The starting design is a 92-residue helical minibinder against a DUF4258 domain-containing protein.

Target: MSGVIAAVTVRAAQRAKDLGAEKDLEALRQELEQAPRLGVRLGPPRHDGTEVRKTRIEPRDGVPGLAVAYAHTPSPPPPTVAIVAVTPD

Starting binder: LERLRKLRDKMNLLIVELMASDDPKVKARIDREAGELVEKMKAEAPELAKQLEKDLEKAKSMPLFEKVVTNNLVFESVYKKGKRKAEEEASN

Modelled complex:
Amino acid sequence: MSGVIAAVTVRAAQRAKDLGAEKDLEALRQELEQAPRLGVRLGPPRHDGTEVRKTRIEPRDGVPGLAVAYAHTPSPPPPTVAIVAVTPD
Amino acid sequence: LERLRKLRDKMNLLIVELMASDDPKVKARIDREAGELVEKMKAEAPELAKQLEKDLEKAKSMPLFEKVVTNNLVFESVYKKGKRKAEEEASN
């Protein structure tokens, strides 16, 4: 078990739904539970270790490619990921 | 394209500063400057910004952290689209 708790904010979930990418975002959420540092870090970590990272969901039939930003907080346990922004790329 | 790159770089700097500081005065400056950069991007690349206007509009009501992260994501997207368009024009 990874021990990482990964969640999606209400706003990001609604945006993914509006874009027809609900399942794609859920798949990314699950991937981030296993690999929270998958995305590229945007700037330095905060003093508490929280990182802002970005990754991409590749385009597929009827779904545009999406840029995704998330916050990864490795401490204190359990580590968390929060997907906070989704925009067409 | 050079102006879009400069705007993206300035927005990246704001996210770096936001991650480094808890000072309310710094946060207030970041909020103000992020808004100014959004307006400059809209003026510089109006058609590309229009494609992402819903995200920019929603960001206005977000807490500062989410707002700056969302704007950063939009600026990167606008820059990538502008770069792709410029490369297509140079090839044709």

Target residues are always marked "target"; all others are the binder's. Helix 4 lays F65, V69 and L73 across the target's strands. Helix 1 meets the loop around target P44, with M19 reaching target V52. D22, D55 and E66 form salt bridges with target R46, R15 and R11, respectively.

All structures and effects on binding here are computed, not measured. Each mutant is made from the working design, the best so far.

## Mutant 1

Any binding penalty from M62Q+L73W+K81W?

Result: Yes, a large predicted penalty. Beforehand, M62 touches target R11, K81 touches target D89, and L73 nestles among target K54, A67, V68, A69, A85 and T87. The mutant cannot be placed reliably. Tryptophan may overfill the leucine's site, though no substitution is isolated.

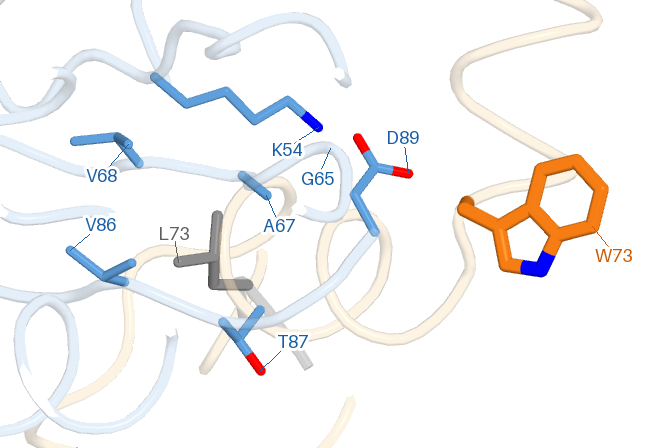
L73W overlaid on the earlier pose near target K54, A67 and T87, with the old side chain gray, the new orange and target residues blue. Only one of the repeated predictions is pictured each time, with dashes for its possible hydrogen bonds; the text follows the consensus of the predictions, so the two can differ.

## Mutant 2

Does L52Y+K58L leave binding better or worse?

Result: Better, in the prediction. On helix 3, Y52 keeps the leucine's packing against target P88 and adds a hydrogen bond to its backbone, while L58 only grazes target R15. S77 trades target P88 for D89, and K80 pairs with target D89 but nears the like-charged target R56. I15's packing and D55's hydrogen bond to target T87 drop out. The tyrosine hydroxyl plausibly helps, but credit belongs to the pair, and both carry forward.

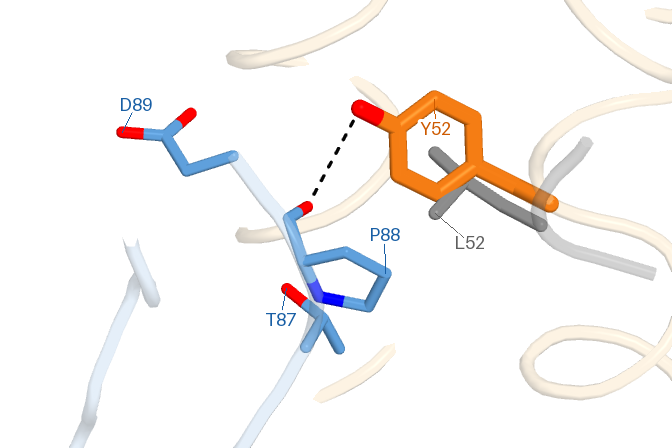
L52Y beside target T87, P88 and D89.

## Mutant 3

Is M19Y+F65L+S77K a stronger binder than the working design?

Result: No, it is predicted to be far weaker. M19 and F65 normally share target V52, and S77 hydrogen-bonds to target D89. With no dependable model of the new complex, disturbed packing is only a possible cause.

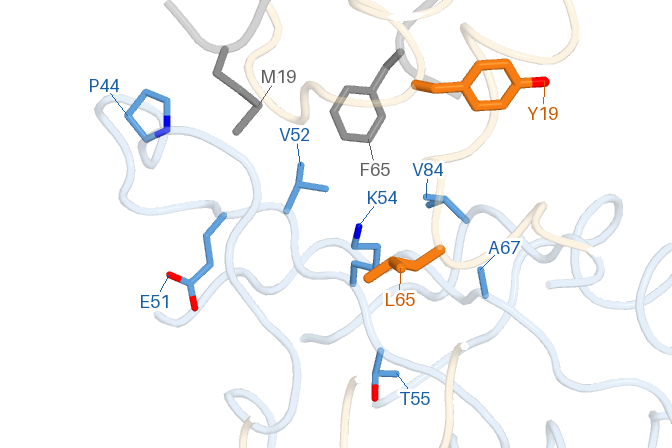
M19Y and F65L overlaid on the earlier pose near target P44, V52 and V84.

## Mutant 4

Does S21T+Y52A strengthen or weaken the complex?

Result: It greatly weakens the modelled complex. Loop residue S21 only brushes target R46, whereas Y52 packs and hydrogen-bonds at target P88. Losing the tyrosine seems the likelier cause, but the mutant's placement is uncertain.

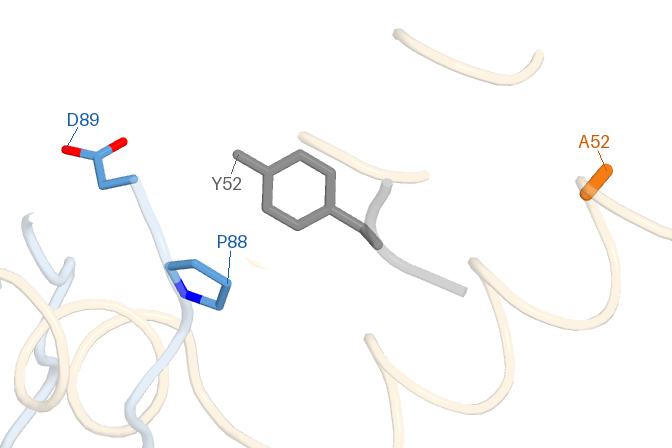
Y52A overlaid on the earlier pose near target P88 and D89.

## Mutant 5

Is binding diminished by D55L+L73F?

Result: Yes, predicted binding falls sharply. No trustworthy arrangement emerges. Leucine cannot keep D55's salt bridge to target R15, and phenylalanine may crowd L73's site; either could be responsible.

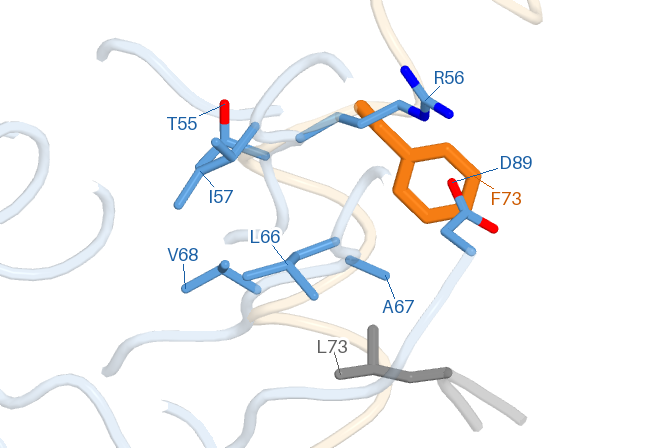
L73F overlaid on the earlier pose near target R56, A67 and V68.

## Mutant 6

Does M19E carry a binding penalty?

Result: Yes, a penalty is predicted. M19 lies against target R46, E51 and V52, but E19 keeps only target R46, and L18 loses its backbone hydrogen bond to that arginine. In this design, a carboxylate seems a poor replacement for methionine's nonpolar packing.

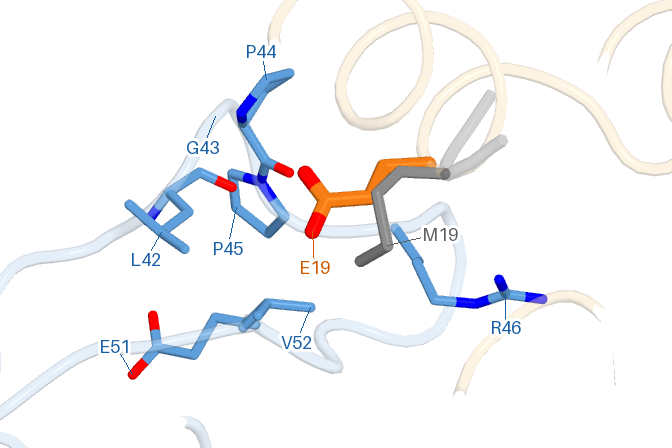
M19E near target R46, E51 and V52.

## Mutant 7

Is binding better or worse with L1S?

Result: Far better, as computed. Neither residue at the binder's N-terminus touches the target steadily. K80 no longer sits close to the like-charged target R56, but the contacts do not explain so large a gain. L1S joins the working design.

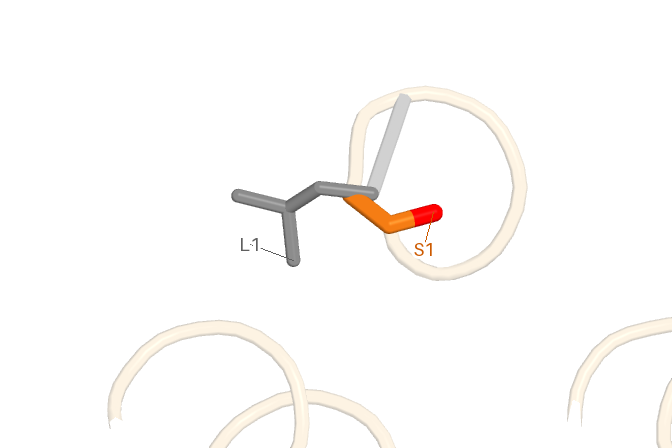
L1S, with no target residue close enough to draw.

## Mutant 8

Does M11Q+M19E make a stronger binder?

Result: No, a much weaker one is predicted. Position 11 on helix 1 has no steady contact before or after. The binder sits differently, with E19 skimming target T9 and V84 instead of occupying methionine's site.

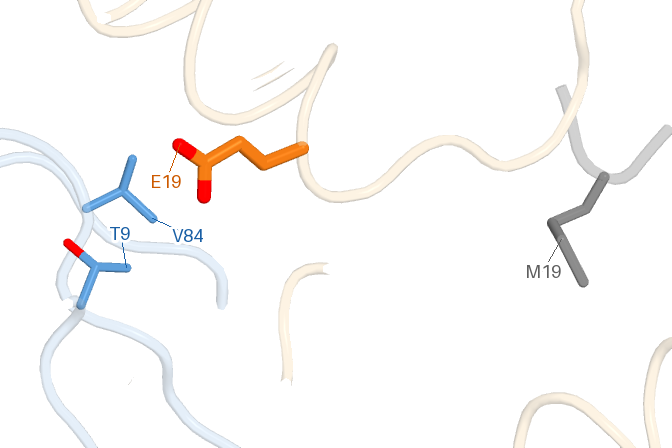
M19E near target T9 and V84, with the old binder overlaid on the new pose.

## Mutant 9

Does M19E alone strengthen or weaken the complex, now that S1 is present?

Result: It weakens the predicted complex severely. The binder again shifts, and E19 forms a salt bridge with target R11. That new ion pair apparently cannot make up for the lost arrangement.

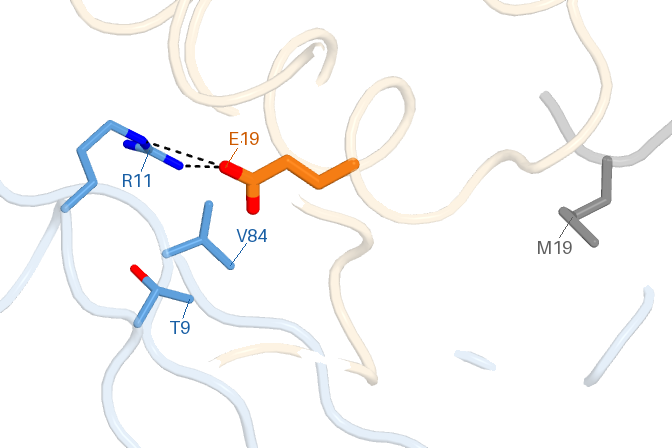
M19E near target T9, R11 and V84, with the old binder overlaid on the new pose.

## Mutant 10

Does I15T+L73F+E76Q diminish binding?

Result: Yes, greatly, in the prediction. In the working design, I15 again rests on target L42, L73 fills its site, and E76 grazes target K54. The mutant's contacts are unreliable. An aromatic at 73 is a recurring suspect, though never tested alone.

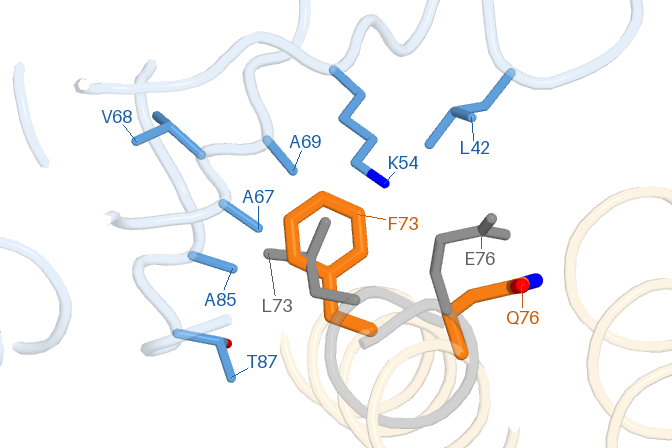
L73F and E76Q near target K54, A67, A69 and A85.

## Mutant 11

Any cost to binding from M19R+L58I?

Result: Yes, a heavy computed cost. R19 retains methionine's packing partners and adds backbone-mediated hydrogen bonds with target P44, R46 and T50. I58, like leucine, scarcely reaches target R15. These contacts do not explain the loss, although placing a positive charge beside target R46 may contribute.

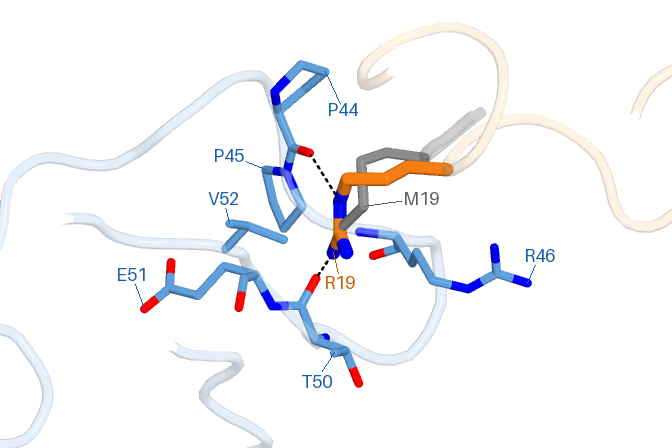
M19R among target P44, R46, T50, E51 and V52.

## Mutant 12

Does V16W+S21W+D55V bind better or worse than the working design?

Result: Far worse, by prediction. The mutant finds no convincing placement. Valine cannot form D55's salt bridge to target R15, and tryptophan may be too bulky where V16 meets target P44. S21 has no steady contact to lose.

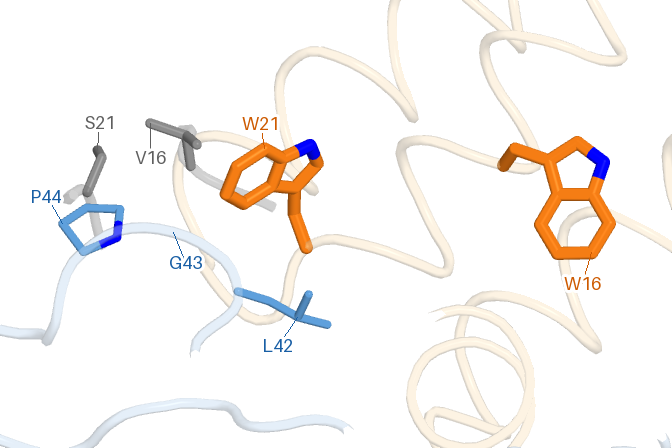
V16W and S21W overlaid on the earlier pose near target L42, G43 and P44.

## Mutant 13

Is the F65R mutant a stronger binder?

Result: No, it is expected to be much weaker. F65 packs against target V52, whereas R65, in a repositioned binder, only brushes target P76, P78 and T80. The nonpolar patch probably accommodates a charged side chain poorly.

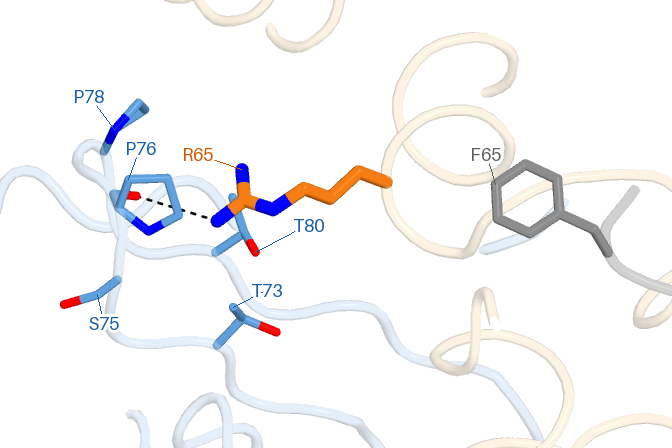
F65R near target P76, P78 and T80, with the old binder overlaid on the new pose.

## Mutant 14

Does N12H+V16A+E76D strengthen or weaken the complex?

Result: It strengthens the modelled complex. On helix 4, D76 turns a glancing contact with target K54 into a salt bridge, perhaps because the shorter acid positions its charge better. A16 still meets target P44, position 12 remains without steady contact, and K80 again approaches target R56. The contributions cannot be separated, and all three substitutions carry forward.

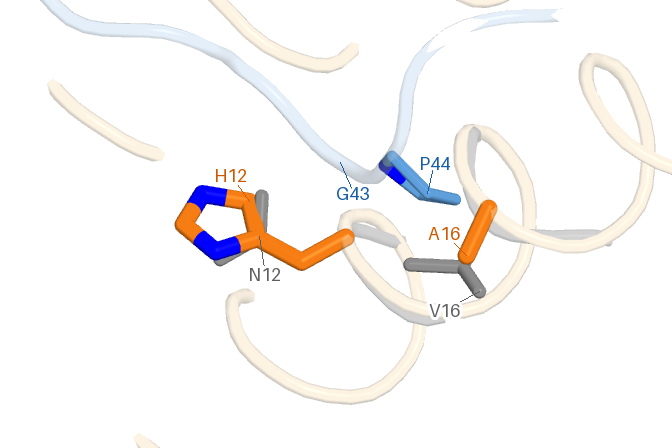
V16A and N12H, with target G43 and P44.

## Mutant 15

Is binding diminished in M19E+N71L?

Result: No, predicted binding is about equal. E19 keeps only target R46 of methionine's partners, position 71 makes no steady contact either way, and V69 gains target V84. N71L or the recently adopted substitutions may cushion glutamate's cost. The working design stays unchanged.

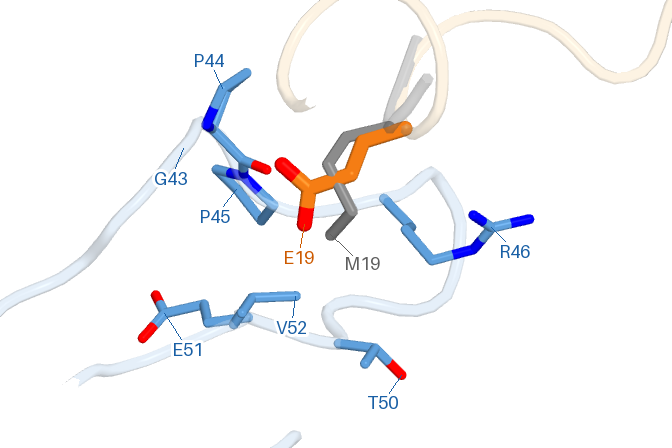
M19E beside target P44, R46, E51 and V52.

## Mutant 16

Is there a binding penalty for M62E?

Result: Yes, a large one is predicted. Loop residue M62 lightly touches target R11. E62 gains no salt bridge or other steady contact, and the binder sits differently. So light an original contact hardly explains the drop.

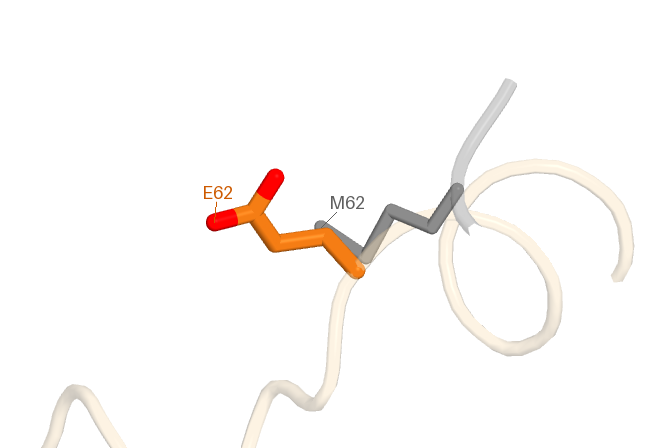
M62E, with the old binder overlaid on the new pose and no target residue close enough to draw.

## Mutant 17

Does V69K+T70I leave binding better or worse?

Result: Far worse, as modelled. Beforehand, V69 presses against target V52, and T70 skims target A85 and T87. The mutant has no reliable placement. Burying lysine's charge is a plausible cause, though T70I may contribute.

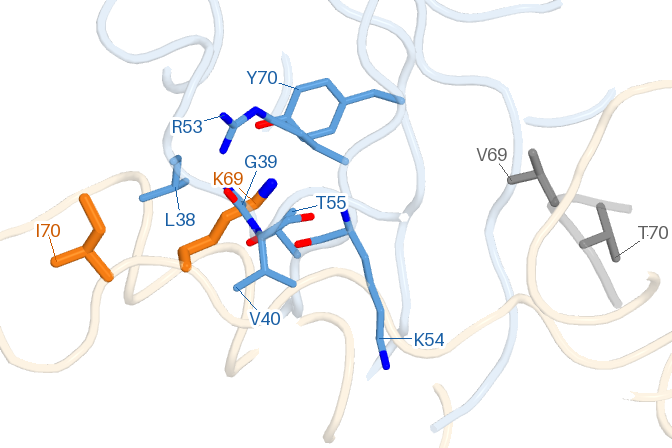
V69K and T70I overlaid on the earlier pose near target V40, R53 and K54.

## What the target wants

The best design is mutant 14, which carries L1S+N12H+V16A+L52Y+K58L+E76D. It is predicted to bind far better than the start, with a confidently modelled interface.

Final binder: SERLRKLRDKMHLLIAELMASDDPKVKARIDREAGELVEKMKAEAPELAKQYEKDLELAKSMPLFEKVVTNNLVFDSVYKKGKRKAEEEASN

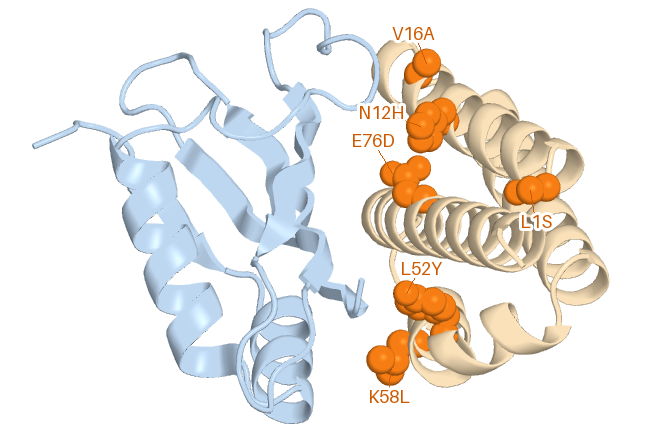
The final complex, with the target pale blue, the binder pale orange and side chains that differ from the start as orange spheres.

The predictions favor a nonpolar face on helix 4: F65 and V69 against target V52, and a leucine-sized residue at 73. On helix 1, I15 covers target L42, a small residue at 16 suits target P44, and methionine is the most dependable choice at 19, although glutamate is tolerated in one setting.

Around that core, they favor acids facing the target's bases: D22, D55, E66 and D76 opposite target R46, R15, R11 and K54. Y52 holds target P88, while S77 and K80 engage target D89. Serine is preferred over leucine at position 1, for reasons that remain unclear.

They disfavor arginine at 65 and glutamate at 62. Evidence from combined substitutions also cautions against aromatics at 16 or 73, positive charge at 19 or 69, and removing Y52 or D55.